Biochemist: The target is a DUF3617 family protein from Bosea sp.: MNTAGLVLAFSLLTGGALAQAAGALPVMPPAESAELAARGDRCVLTWAGKNGREELAVGIPFPCAFHREPGGAVRYHLMGSRRLALIEHSTPDPARGGCLTTIRGVAFDGEAVALSPGLEKVAACPPFRWDEKMFIGLF

The starting design is a 76-residue minibinder: MDVDDLENGDRIRIYYALDGDEEPRPVEGTIFRNPSPDTFTVIVDYVDGERITGVPVFFTKAELRRHIERAEEALR

This is the structural model for those sequences.
Amino acid sequence: MNTAGLVLAFSLLTGGALAQAAGALPVMPPAESAELAARGDRCVLTWAGKNGREELAVGIPFPCAFHREPGGAVRYHLMGSRRLALIEHSTPDPARGGCLTTIRGVAFDGEAVALSPGLEKVAACPPFRWDEKMFIGLF
Amino acid sequence: MDVDDLENGDRIRIYYALDGDEEPRPVEGTIFRNPSPDTFTVIVDYVDGERITGVPVFFTKAELRRHIERAEEALR
Repeated sequence: MNTAGLVLAFSLLTGGALAQAAGALPVMPPAESAELAARGDRCVLTWAGKNGREELAVGIPFPCAFHREPGGAVRYHLMGSRRLALIEHSTPDPARGGCLTTIRGVAFDGEAVALSPGLEKVAACPPFRWDEKMFIGLF
Repeated sequence: MDVDDLENGDRIRIYYALDGDEEPRPVEGTIFRNPSPDTFTVIVDYVDGERITGVPVFFTKAELRRHIERAEEALR
């Protein structure tokens, strides 16, 4: 049985160099690892947390999307130490001929992730670029 | 003008600083009442008389009333 001896010898001979390369992999901040996913027909926000992937129910239907800059990057508004983003779900509004868009904010503050206390329903169809008041008004 | 009388599609002119610009400027836009009560979306498409791609701005009724009243006082 050579497996235990080979593993120990391999670890001792190459452990420092391989451990340095492997041990140098950074843990991404929550804002950089954040993703939207479905749980049934509902939107959830996930991110890489201290104890594995963490999750918050956004409270809006899926499909949902982050509000983005025209170039495709997630749009953030800075408010003190917090980075604010918007999560949106839009549907056609047959009664008006436009859209019903439901928006909830998310704040990233270091390792902390929090959703806005409430959400807003607005008569606006994507694509568009919200004024900063949409971010601020949710918080 | 009374904010309670605004209808979807109405045009307004107010002084507002888009995206937190340091100086408010004359802006014009189209009003839409949101499904959320006592809130409006204004699609701003003129700034200082120049047409822009529409920018949605969120207002509570109270905020919009104050902006309209202030603009009306300035115009007389």

What is the site like?

Structural biologist: It spans a target strand from Glu120 to Val122, a loop containing Phe128, Arg129, Trp130 and Asp131, and a helix bearing Glu132, Lys133 and Met134, with Arg75 and Leu100 nearby. Every structure and change in binding here is predicted, not measured.

Biochemist: The first trial is I12V+P35A. Binder Ile12 has no steady target contact, while Pro35, in a loop, rests on target Leu100, Lys121 and Val122. Any binding benefit?

Structural biologist: None. It's a large predicted liability, with no reliable placement on the target. Proline's ring may supply both packing and loop rigidity, though Val12 could also affect the fold.

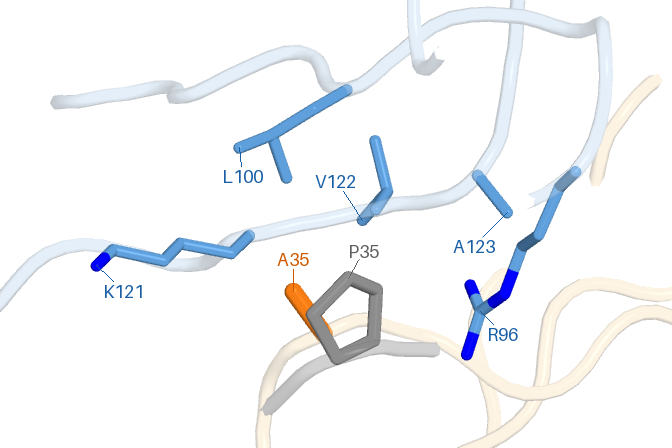
P35A on the earlier pose, with the old side chain gray, the new one orange, and target residues including Leu100, Lys121 and Val122 blue. The close-ups each come from a single predicted structure, whose polar contacts are dashed; the text follows the consensus of the predictions, so the two can differ.

Biochemist: G20L+P35L replaces that proline and binder Gly20, whose loop backbone hydrogen-bonds to target Glu132. Which binds more tightly, the variant or the parent sequence?

Structural biologist: The parent sequence, by a wide predicted margin. The variant finds no convincing pose. Glycine and proline each favor distinctive backbone shapes, so either loop may be distorted.

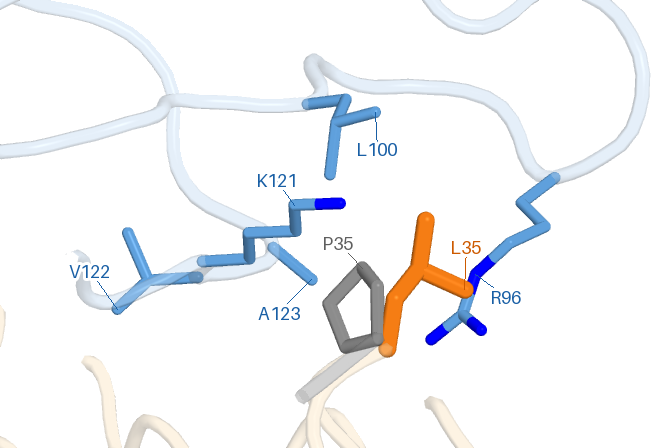
P35L beside target Leu100, Lys121 and Val122.

Biochemist: On the binder's fourth strand, Phe58 lies against target Glu120, Val122 and Met134, and Phe59 against Lys133. With F58Y+F59L, is binding tightened or loosened?

Structural biologist: Greatly loosened, by the look of the prediction, and the contacts are uncertain. The added hydroxyl or the lost ring may spoil the packing.

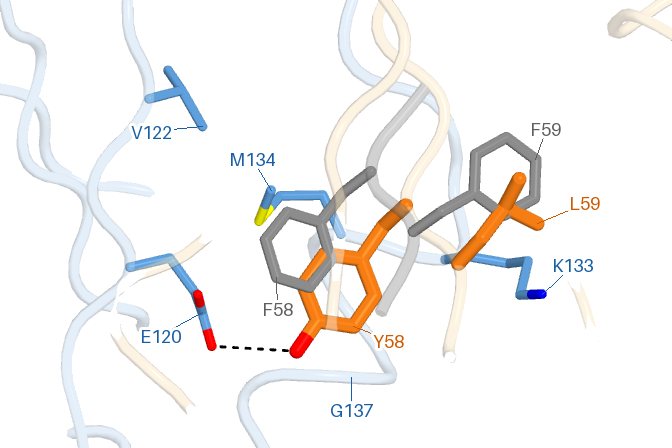
F58Y+F59L near target Glu120, Val122, Lys133 and Met134.

Biochemist: Binder Leu18, in a loop, only grazes target Asp131. Predict the consequence of L18F+P35A, which also removes the proline over target Val122.

Structural biologist: Probably much weaker engagement, with no dependable pose. The recurring loss of Pro35 is suspect, but its effect isn't isolated.

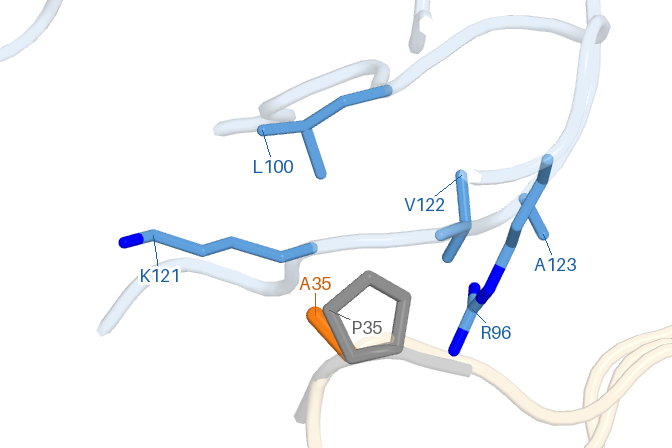
P35A on the earlier pose, by target Leu100, Lys121 and Val122.

Biochemist: Binder Gly54, in a loop, has no steady contact. Pro56, on the fourth strand, meets target Phe128, Arg129 and Trp130 and bonds to Asp131's backbone. Any benefit from G54P+P56A?

Structural biologist: Yes, a large predicted benefit, and this becomes the parent sequence. Ala56 keeps the Trp130 contact and Asp131 bond and adds a backbone hydrogen bond with target Arg129, which Pro54 brushes. Alanine has the amide hydrogen that proline lacks, plausibly extending strand-like pairing, while Pro54 may stiffen the approach. The gain comes although binder Ser36 loses a backbone bond with target Lys121, and binder Val57 leaves target Lys133.

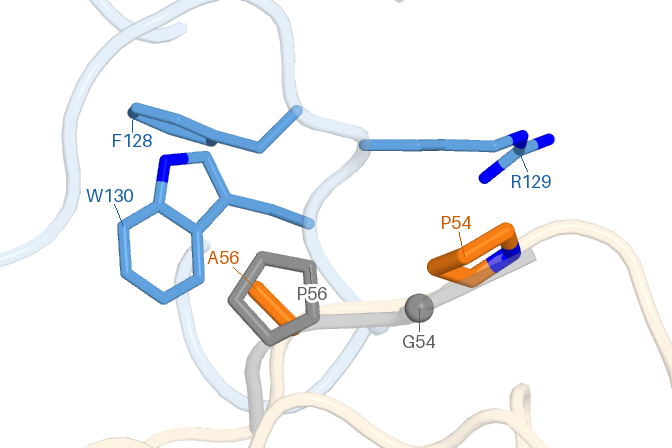
G54P+P56A beside target Phe128, Arg129 and Trp130.

Biochemist: Binder Tyr16, on the first strand, touches and hydrogen-bonds to target Asp131. Binder Asn34, in a loop, meets target Val122 and bonds to Ala123's backbone. Which binds more tightly, Y16E+N34I or the parent sequence?

Structural biologist: The parent sequence is predicted to, by far. The variant can't be placed reliably. Glutamate may repel Asp131, and isoleucine's side chain cannot hydrogen-bond.

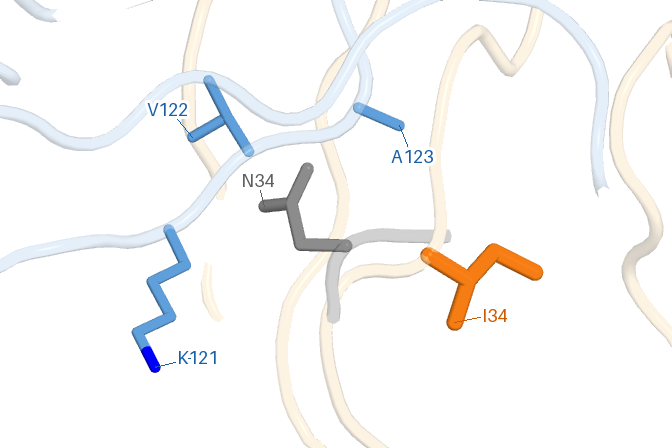
N34I on the earlier pose, by target Lys121, Val122 and Ala123.

Biochemist: Binder Asp19, in a loop, forms salt bridges with target Arg75 and Arg129 and hydrogen bonds with Glu132 and the like-charged Asp131. Binder Phe59 leans on target Lys133. Does D19H+F59L tighten or loosen binding?

Structural biologist: It loosens sharply in the model. His19 bonds to target Asp131 and Glu132 without the salt bridges, binder Gly20 loses its bond, and Leu59 scarcely reaches Lys133. The lost aromatic packing may matter, but the two effects are entangled.

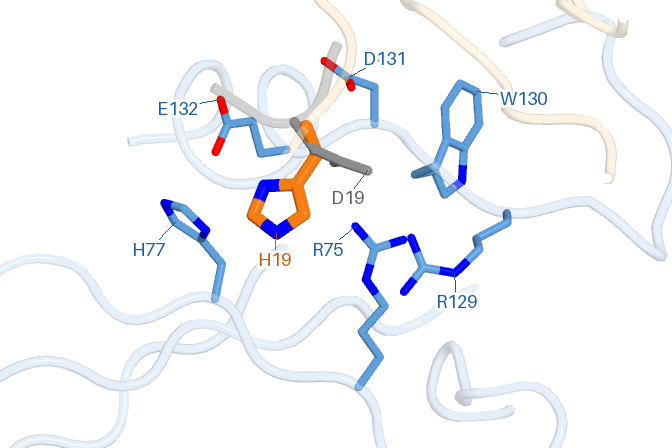
D19H among target Arg75, Arg129, Asp131 and Glu132.

Biochemist: Predict the consequence of D19F+F58M. It replaces that aspartate and binder Phe58, which covers target Glu120, Val122 and Met134 and now bonds through its backbone to Lys133.

Structural biologist: Probably much weaker engagement. Phe19 lies against target Arg129 and keeps only the Asp131 bond, while Met58 retains everything except Val122. Binder Val57 regains target Lys133, but binder Tyr16 stops packing against Asp131. Poorer coverage of Val122, lost polar contacts, or both could be responsible.

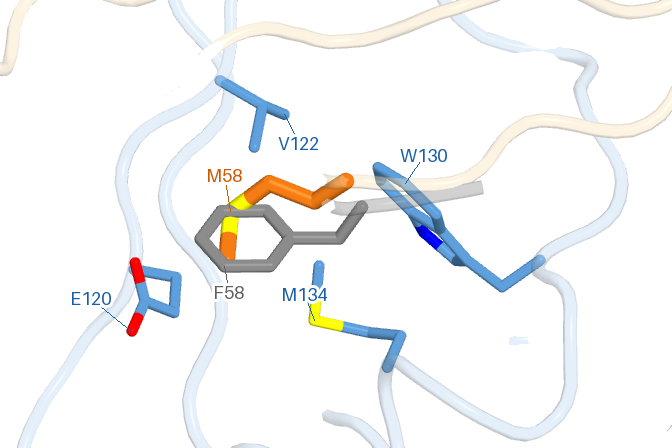
F58M near target Glu120, Val122, Trp130 and Met134.

Biochemist: G20E+P35A alters the binder's contacts with target Glu132 and the patch around Val122. Any benefit?

Structural biologist: None. It's a severe predicted liability, leaving no trustworthy pose. Glu20 may repel Glu132, compounding the loss of the proline ring.

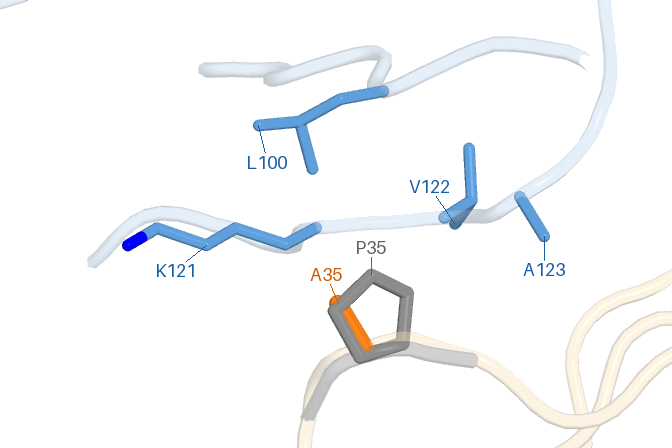
P35A on the earlier pose, near target Leu100, Val122 and Ala123.

Biochemist: D19Y+F59D replaces the binder's aspartate by the target arginines and its ring against target Lys133. Does the variant or the parent sequence bind more tightly?

Structural biologist: The parent sequence, with a large computed lead. No clear binding arrangement emerges. Aspartate could in principle pair with lysine, but it is a poor strand former and may not make up for aromatic packing. Tyr19 could contribute too.

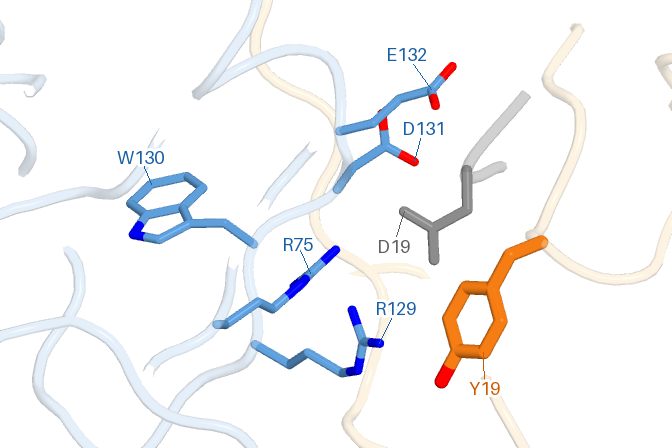
D19Y on the earlier pose, by target Arg75, Arg129 and Asp131.

Biochemist: Binder Ala17, in a loop, skims target Asp131, and binder Val57, on the fourth strand, sits against it. With A17H+V57R, is binding tightened or loosened?

Structural biologist: Loosened considerably, going by the prediction, with the pose unresolved. Larger side chains may crowd Asp131, outweighing any attraction to arginine.

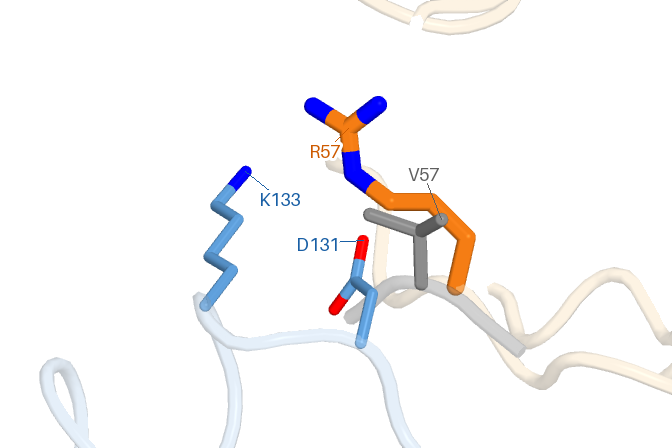
V57R beside target Asp131 and Lys133.

Biochemist: Binder Ala56 pairs with the target backbone and touches Trp130, while binder Phe58 covers the patch around target Met134. What do you predict for A56K+F58Y?

Structural biologist: Probably weaker engagement. Lys56 keeps those interactions and adds target Ala124 and Phe128. Tyr58 keeps its packing and gains a hydrogen bond to target Glu120, but loses the backbone bond to Lys133. Partly burying polar groups may cost more than the new contacts return.

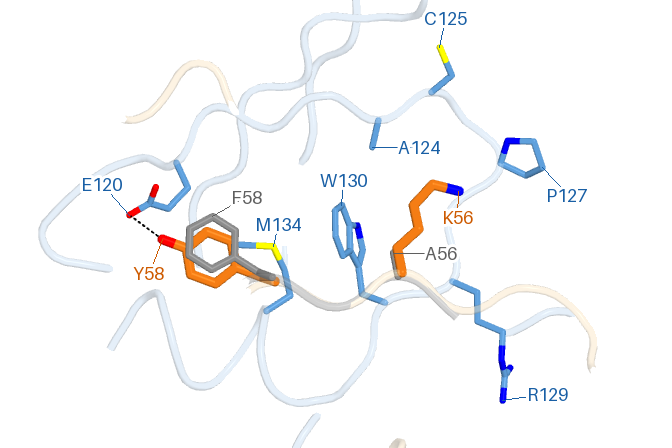
A56K+F58Y near target Glu120, Ala124, Trp130 and Met134.

Biochemist: Binder Pro54 brushes target Arg129, and binder Phe59 rests on target Lys133. Any benefit from P54V+F59S?

Structural biologist: None. It's a major predicted liability, without a credible pose. Serine offers little packing surface, and valine may relax the loop.

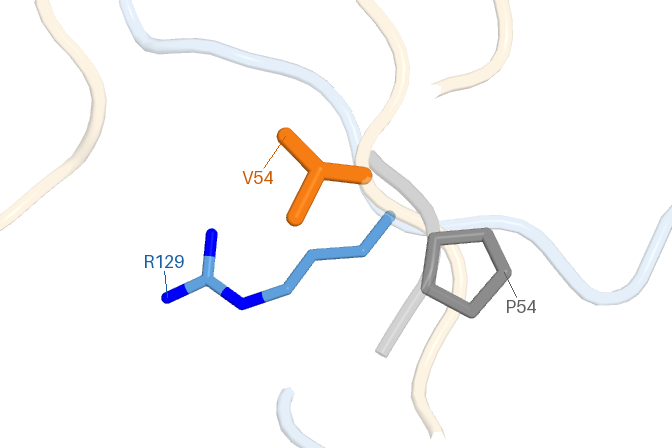
P54V on the earlier pose, beside target Arg129.

Biochemist: D19H+V55S replaces the binder's salt-bridging aspartate and Val55, a fourth-strand residue against target Asp131. Which binds more tightly, this or the parent sequence?

Structural biologist: Neither; they look equivalent in the prediction, so the parent sequence stays. His19 touches and hydrogen-bonds to target Arg129 and Glu132 and keeps the Asp131 bond. Ser55 just grazes Arg129, and binder Gly20 loses its bond. Histidine's contacts may offset the missing salt bridges, which casts suspicion on Leu59 in D19H+F59L.

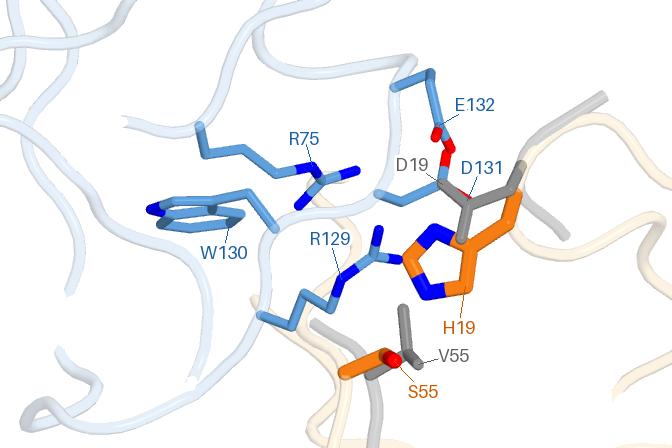
D19H+V55S among target Arg75, Arg129, Asp131 and Glu132.

Biochemist: P35A+A56P removes the binder's proline over target Val122 and restores one where Ala56 pairs with target Arg129 and Asp131. Tightened or loosened?

Structural biologist: Much loosened, as modelled, with no secure placement. Proline cannot donate a backbone hydrogen bond, which probably adds to any cost of losing Pro35.

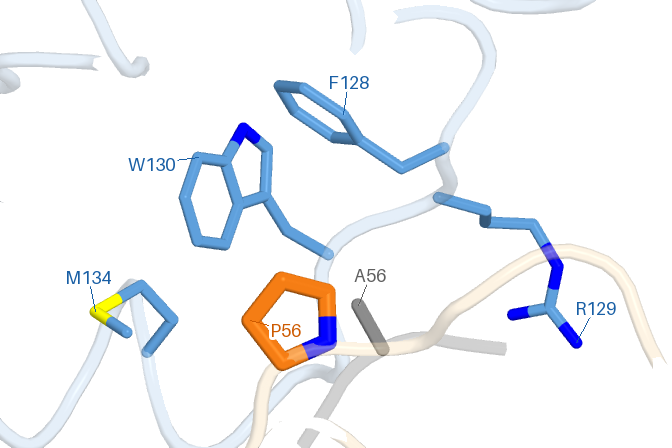
A56P near target Phe128, Arg129 and Trp130.

Biochemist: Binder Ser36, in a loop, hydrogen-bonds to target Lys121's backbone. His67, in the binder's helix, has no steady target contact. Predict the consequence of S36N+H67L.

Structural biologist: Probably stronger engagement, and both replacements enter the parent sequence. Neither new residue contacts the target steadily, so the contacts don't explain the gain. Leucine might stabilize the helix, or asparagine might suit the loop.

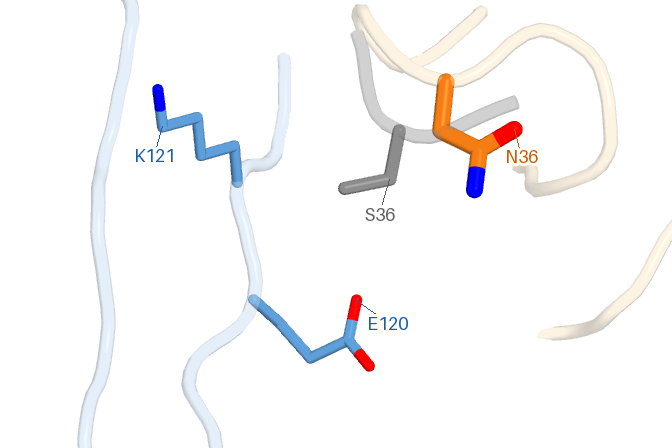
S36N beside target Glu120 and Lys121.

Biochemist: Binder Gly20 bonds to target Glu132, and binder Pro54 now pairs with target Arg129's backbone. Any benefit from G20E+P54E?

Structural biologist: None. It's a large predicted liability. Glu54 keeps the backbone bond, but Glu20 sits near the like-charged Glu132, and binder Asp19 loses its salt bridges and its bond to target Asp131. Repulsion may displace that loop, though losing Pro54's rigidity could also matter.

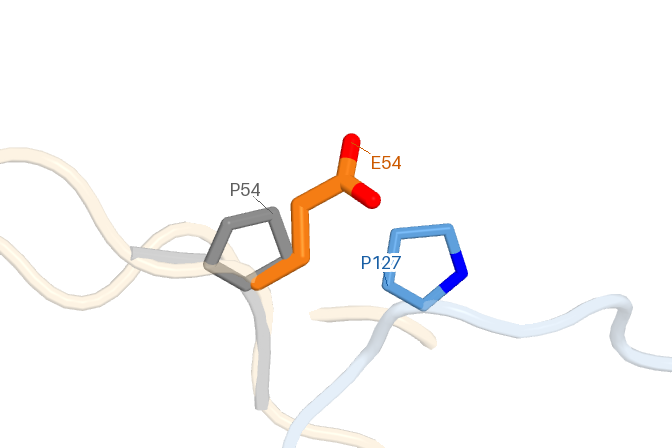
P54E beside target Pro127.

Biochemist: Arg33, on the binder's second strand, lightly touches target Arg96 and Ala123. Glu63, in its helix, forms a salt bridge with target Lys133. Which binds more tightly, R33Y+E63R or the parent sequence?

Structural biologist: The parent sequence, by a wide predicted margin. Tyr33 only skims Ala123, and Arg63 hardly meets Lys133. Binder Phe58 and Phe59 also lose their hold on that lysine, and binder Tyr16 loses its bond to target Asp131. The charge reversal is the likelier cause, though it isn't isolated.

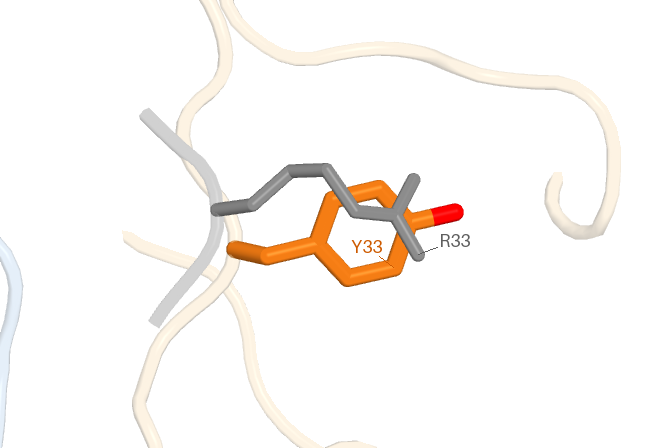
R33Y, with no target residue close enough to be drawn.

Biochemist: Which design is best overall?

Structural biologist: The one carrying S36N+G54P+P56A+H67L, which has a confidently modelled interface and far better predicted binding than the start: MDVDDLENGDRIRIYYALDGDEEPRPVEGTIFRNPNPDTFTVIVDYVDGERITPVAVFFTKAELRRLIERAEEALR

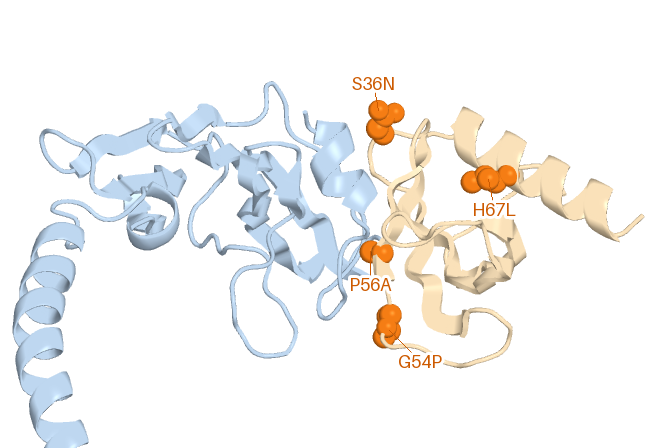
The final complex, with the target pale blue, the binder pale orange, and side chains that differ from the start as orange spheres.

Biochemist: What does this target want from a binder?

Structural biologist: The predictions favor backbone pairing with target Arg129 and Asp131, with binder Pro54 leading into a small residue at 56 that can donate a backbone hydrogen bond. They favor nonpolar packing around it: binder Val57 against target Asp131, Phe58 over Val122 and Met134, Phe59 against Lys133, and Pro35 on the Leu100 patch.

Among polar contacts, they favor an acid at binder 63 facing target Lys133, hydrogen-bonding side chains at binder 16 and 34, and a polar partner for target Arg129 at binder 19, where aspartate serves and histidine can be tolerated.

They disfavor acids near target Asp131 and Glu132 at binder 16 or 20, a positive charge at 63, and giving up the rings at 35, 58 or 59. Because the replacements all come in pairs, each single-position preference remains an inference.